# Designing a minibinder against a PspA/IM30 family protein

Target, a PspA/IM30 family protein: MPIFEKLRRIFNSNINDLLDRVEDPEKILNQLLEDMQHELKEVKIQVAAAIRDANRFEAQYKENLESAEKWEKRAIVFIQNGDDVRAKEALRRKRSSEDLAAGFREQFEAQQESVSVLKDGLATLEQKIEEARSKRALLIARQRRAEAERAIHQTVSGMSDSSALNAFDRIEDKVLDAEAEAEALSEMRQPSLKEEFDKLDKKDELDDELAKLKARLKE

Starting binder: DGAEAIRKFIAAIEAIADDGDDDDDDDDDIFWFILIFLFLRLFRALVRAIRKNAFQKIYRRVGKYLGGSDDDDGDDDDDDDDDLRRIFRRRRRR

Every structure here, and every gain, loss or tie, is a computational estimate rather than a measurement.

## 1. A17→K + F43→E

Problem: Does A17→K + F43→E compromise recognition of the target?

Solution: Yes, predicted recognition is compromised. Binder F43 sits against target V43, L118, G121 and L125, a nonpolar patch where glutamate's charge is probably costly to bury. In a binder loop, K17 gains a salt bridge to target E131 but approaches the like-charged K128. Either edit could be responsible, and the starting binder remains the working design.

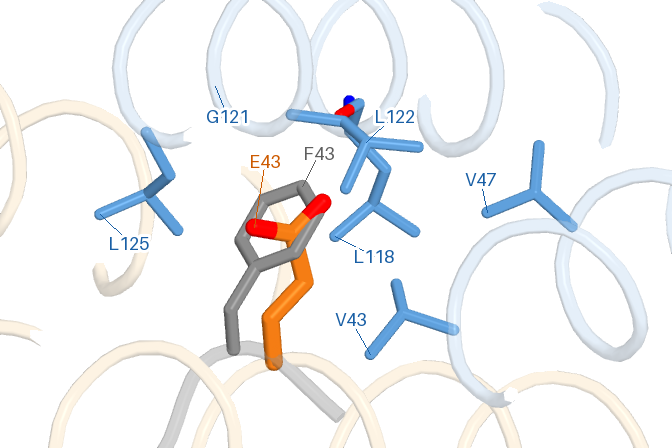
F43→E, with the old side chain gray, the new one orange, and target residues including V43, L118 and L125 blue. These views use one predicted model apiece and draw its polar contacts as dashes; the description keeps to bonds found in a majority of the models.

## 2. F31→V + D79→W

Problem: Does the binder bind the target better with F31→V + D79→W?

Solution: No, predicted binding is about the same. In binder helix 2, F31 rests on target L7, R8 and F11, whereas valine only grazes that area, so the ring appears dispensable. Binder position 79 makes no lasting contact either way. Neither edit is kept.

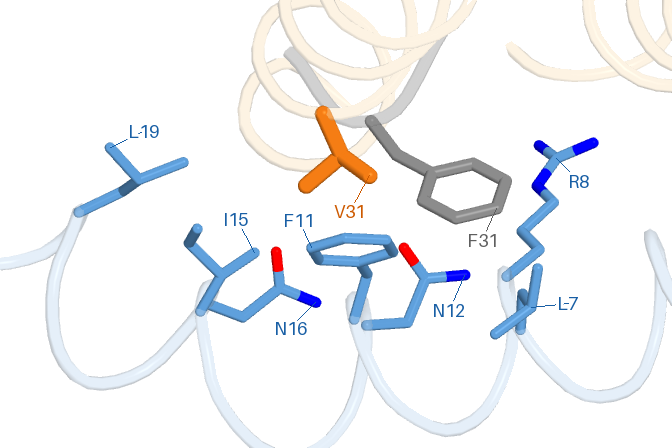
F31→V beside target L7, R8, F11, N12 and I15.

## 3. W32→F + R48→K

Problem: Rate W32→F + R48→K: helps, hurts, or neutral?

Solution: It helps, in the prediction. Binder W32 leans on target K135, while the smaller phenylalanine also meets E131 and A132, suggesting a snugger fit. Binder K48 settles against target Q46, which arginine only brushed. Their contributions cannot be separated, and both edits enter the working design.

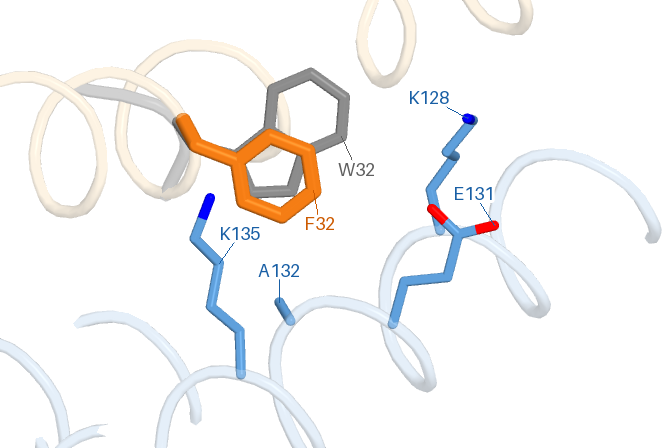
W32→F beside target K128, E131, A132 and K135.

## 4. V47→H + I58→Q

Problem: What's V47→H + I58→Q likely to do to binding?

Solution: Likely diminish it sharply, the prediction says. Binder V47 contacts target Q46, V47 and L118, and binder I58 contacts target F57, F104 and Q107. Polar replacements plausibly suit these largely hydrophobic sites poorly, but the variant cannot be placed reliably on the target, so its contacts are unknown. Both edits are dropped.

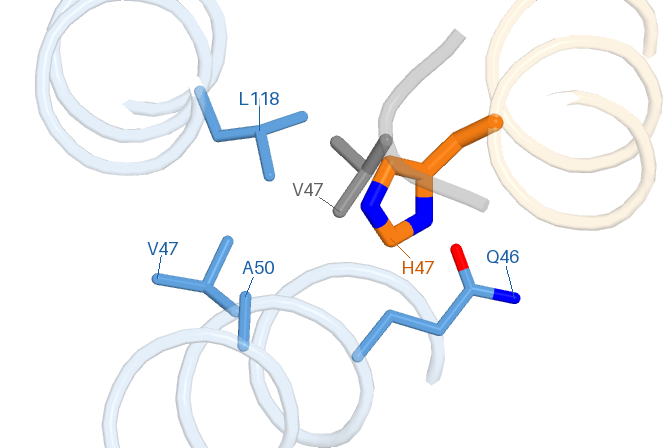
V47→H with target Q46, V47, A50 and L118.

## 5. A3→I + I58→F

Problem: Does A3→I + I58→F undermine what the working design already does well?

Solution: Yes, it undermines predicted binding. In binder helix 1, I3 adds target S114 to alanine's contact with E113, while binder I6 loses S114. Binder F58 keeps isoleucine's partners. Its ring may crowd them, though the contacts do not settle the cause. The working design stands.

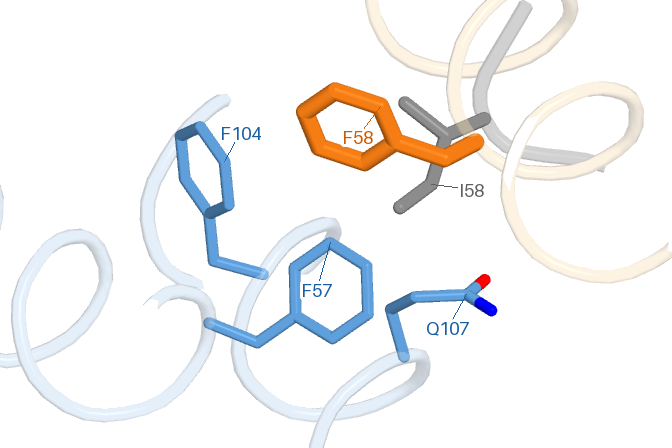
I58→F among target F57, F104 and Q107.

## 6. F43→Y + F88→V

Problem: Is recognition of the target compromised by F43→Y + F88→V?

Solution: No, modelled recognition is essentially unaffected. Binder Y43 preserves the ring's packing and hydrogen-bonds to the backbone of target L118, perhaps offsetting the cost of burying a hydroxyl. In binder helix 4, V88 retains target Q60 but gives up R56, F57 and F104. Neither edit is adopted.

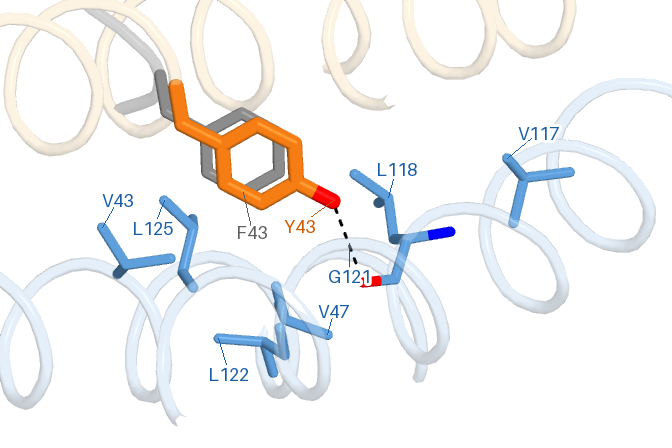
F43→Y among target V43, L118, G121 and L125.

## 7. F37→Y + D80→G

Problem: Is the target bound better with F37→Y + D80→G?

Solution: No, computed binding stays about level. Either ring at binder position 37 lies against target D35 and M36, and the hydroxyl finds no new partner. Position 80, in binder helix 3, stays off the interface. Both edits are set aside.

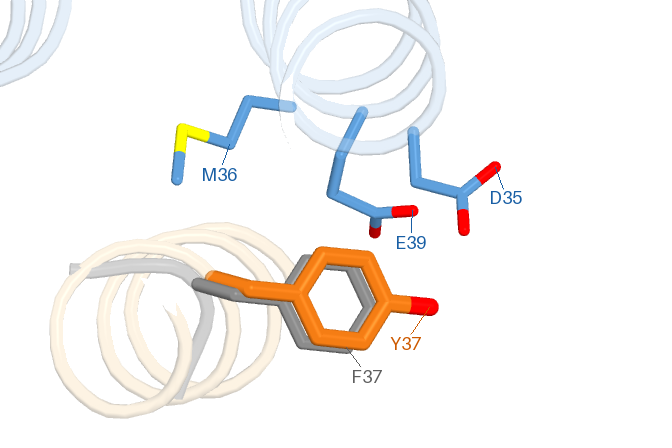
F37→Y beside target D35, M36 and E39.

## 8. I30→F + F43→Y

Problem: Is I30→F + F43→Y helpful, harmful or neutral?

Solution: Neutral, by prediction. Binder F30 reaches target L19 and L29 as well as isoleucine's partner F11, and binder Y43 again bonds to the backbone of target L118. Extra contacts need not make a better design, and neither edit carries forward.

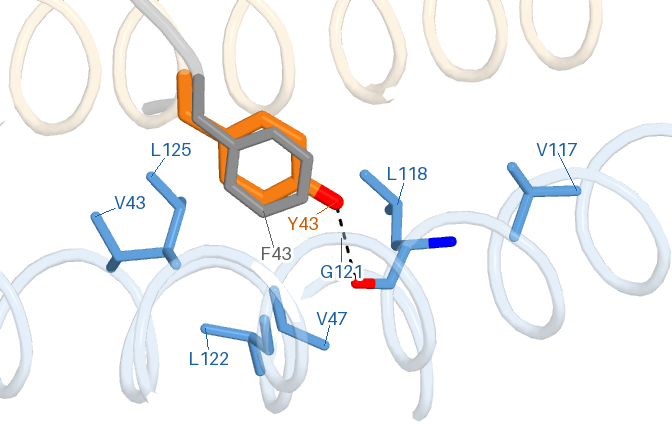
F43→Y with target V43, L118, L122 and L125.

## 9. R7→K + F55→Y

Problem: What is R7→K + F55→Y expected to do to binding?

Solution: Next to nothing is expected. Binder K7 still touches target V117 but loses arginine's salt bridge to E113. Binder Y55 stays against target D53 and F57 and adds a hydrogen bond to D53. These changes may cancel, or each may matter little. The working design is unchanged.

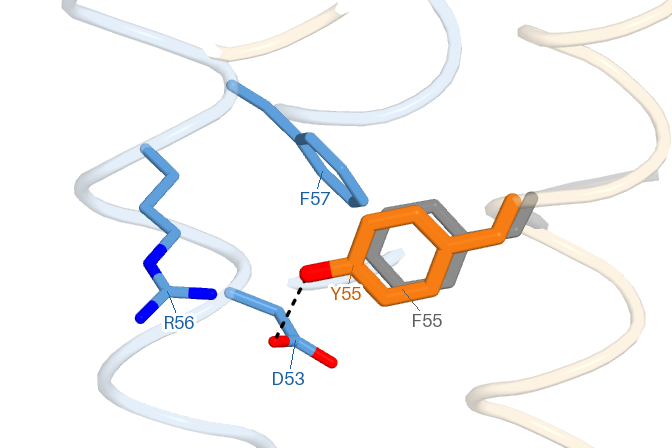
F55→Y beside target D53, R56 and F57.

## 10. F39→D + L84→P

Problem: Does F39→D + L84→P undercut the working design's strengths?

Solution: Yes, predicted binding suffers. Binder F39 contacts target F4, whereas aspartate only skims target L125. Binder P84 newly meets target L100, and the binder shifts position. Lost hydrophobic contact or proline's strain on binder helix 4 could be the cause. Both edits are discarded.

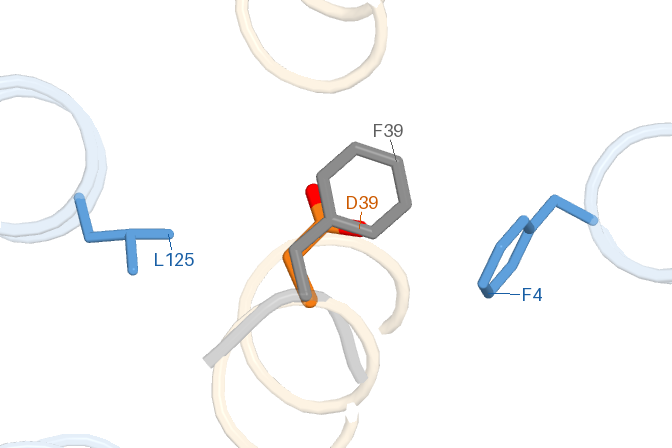
F39→D with target F4 and L125.

## 11. K48→P + F55→N

Problem: Does K48→P + F55→N impair recognition of the target?

Solution: Yes, predicted recognition is badly impaired. Binder P48 still meets target Q46, but proline lacks a backbone hydrogen-bond donor and may distort helix 2. Binder N55 scarcely reaches target D53 and F57, which the ring covered. Binder R51 also loses its hydrogen bond to target Q46, and binder R61 its salt bridge to target D99. Neither edit is kept.

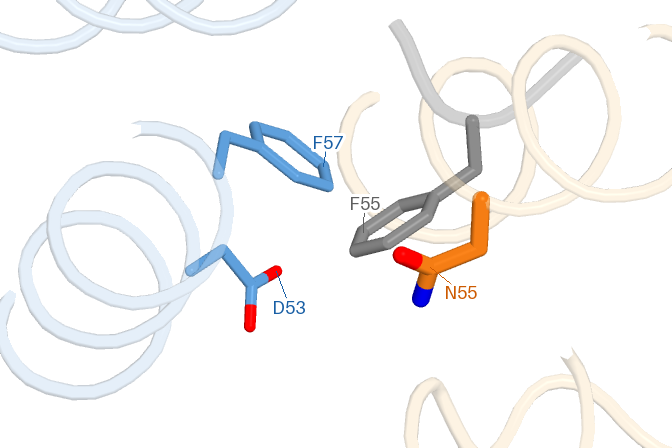
F55→N with target D53 and F57.

## 12. I13→K + F31→V

Problem: Does the binder hold the target better with I13→K + F31→V?

Solution: No, modelled binding is far worse. Binder I13 nestles against target T124, L125 and K128, contacts that lysine abandons. Binder V31 trades target L7 and F11 for N12, and the binder moves, losing further helix 1 contacts. Since F31→V was tolerated in variant 2, I13→K is the likelier culprit, perhaps through repulsion from target K128. Both edits are dropped.

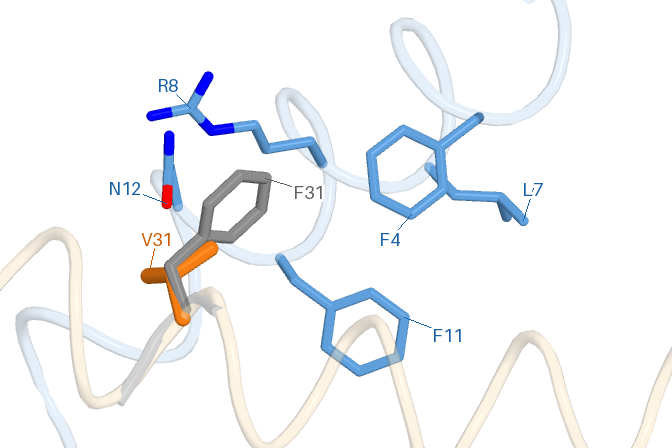
F31→V with target L7, R8, F11 and N12.

## 13. I10→L + R61→A

Problem: How does I10→L + R61→A rate: helps, hurts, or neutral?

Solution: It hurts predicted binding. Binder L10 keeps isoleucine's contacts with target D120 and G121. Alanine, however, forfeits binder R61's salt bridges to target D99 and E106 and its packing against L100 and G103, while binder Y65 loses its hydrogen bond to target D99. Losing this network is the probable cause, and the working design stands.

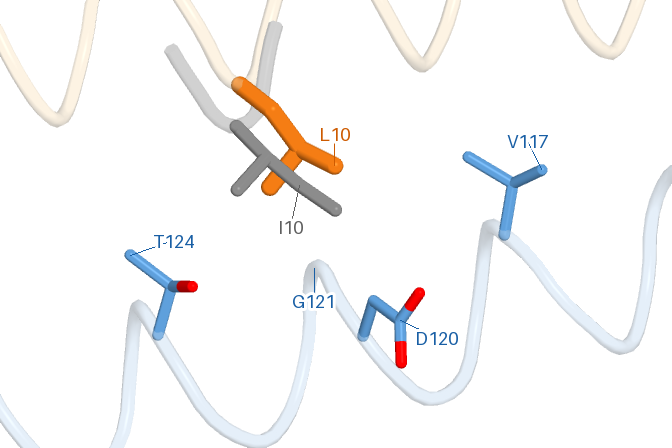
I10→L beside target V117, D120, G121 and T124.

## 14. D29→V + F31→R

Problem: What's the likely effect of D29→V + F31→R on binding?

Solution: It is predicted to enhance it. Binder V29 gives up a salt bridge to target K135, yet still touches K135 and L139 and adds target L29. Binder R31 keeps target F11, exchanges L7 and R8 for I15 and L19, and hydrogen-bonds to N16. Arginine's nonpolar stem and polar tip may suit this mixed surface, though neither edit is tested alone. Both join the working design.

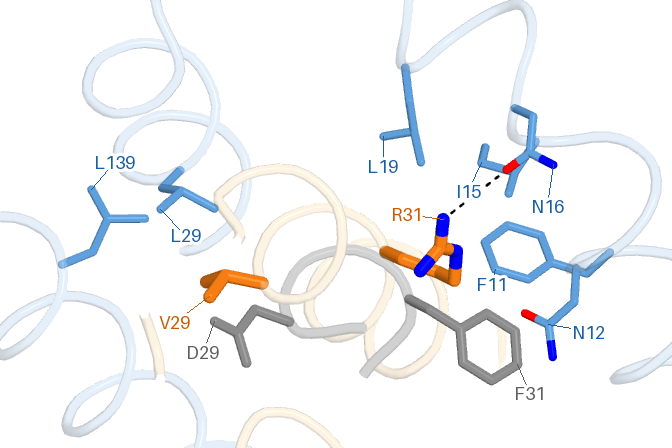
D29→V + F31→R among target F11, I15, N16, L19, L29 and L139.

## 15. L38→R + F39→A

Problem: Does L38→R + F39→A undermine the working design's hold on the target?

Solution: No, it keeps pace in the prediction. Binder R38 retains leucine's contact with target F11 and hydrogen-bonds to the backbone of F11 and S13. Binder F39 now only grazes target F4 and L125, so there may be little to lose, and alanine meets target F11 instead. Binder R31 and I34 both slip off F11, possibly offsetting the gains. Neither edit is kept.

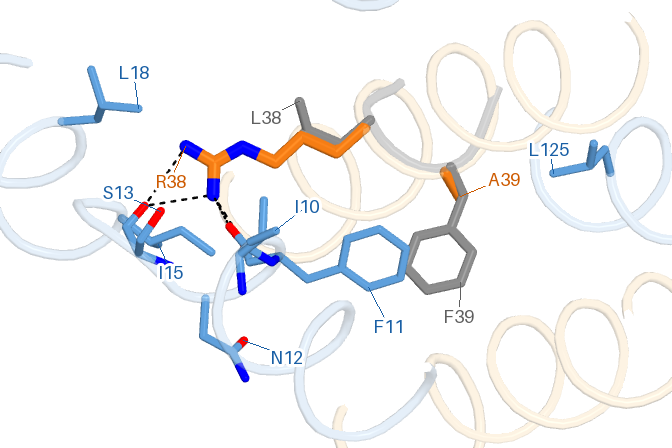
L38→R + F39→A with target F11, S13, I15 and L125.

## The resulting design

The best design overall carries D29→V + F31→R + W32→F + R48→K: DGAEAIRKFIAAIEAIADDGDDDDDDDDVIRFFILIFLFLRLFRALVKAIRKNAFQKIYRRVGKYLGGSDDDDGDDDDDDDDDLRRIFRRRRRR

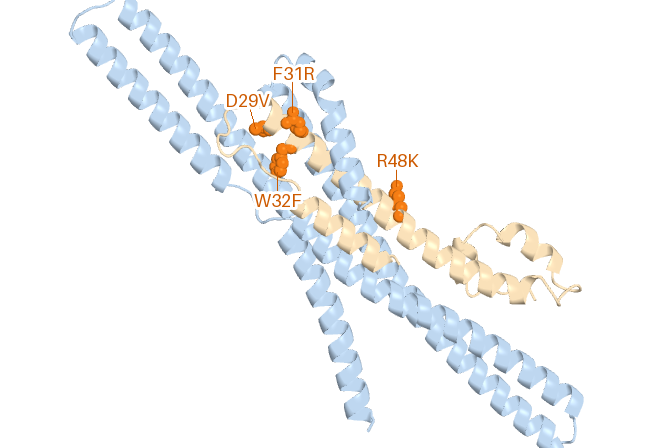
The final complex, with the target pale blue, the binder pale orange, and side chains that differ from the start as orange spheres.

## What this target wants

The predictions favor a long, unbroken binder helix 2 that lays hydrophobic side chains along the target, including F43, V47, F55 and I58, supported by I13 from helix 1. Tyrosine is tolerated at binder positions 37, 43 and 55, without evident benefit. Binder R61 appears valuable opposite the acidic target D99 and E106.

The favored edits come in pairs: phenylalanine at binder position 32 with lysine at 48, and valine at 29 with arginine at 31, which together add packing and a hydrogen bond.

Although paired edits leave individual blame uncertain, the predictions argue against charge at binder positions 13 and 43, polar replacements for V47, F55 or I58, trimming R61, and proline within helices. Aspartate at binder position 39 and extra bulk at 3 and 58 also warrant caution.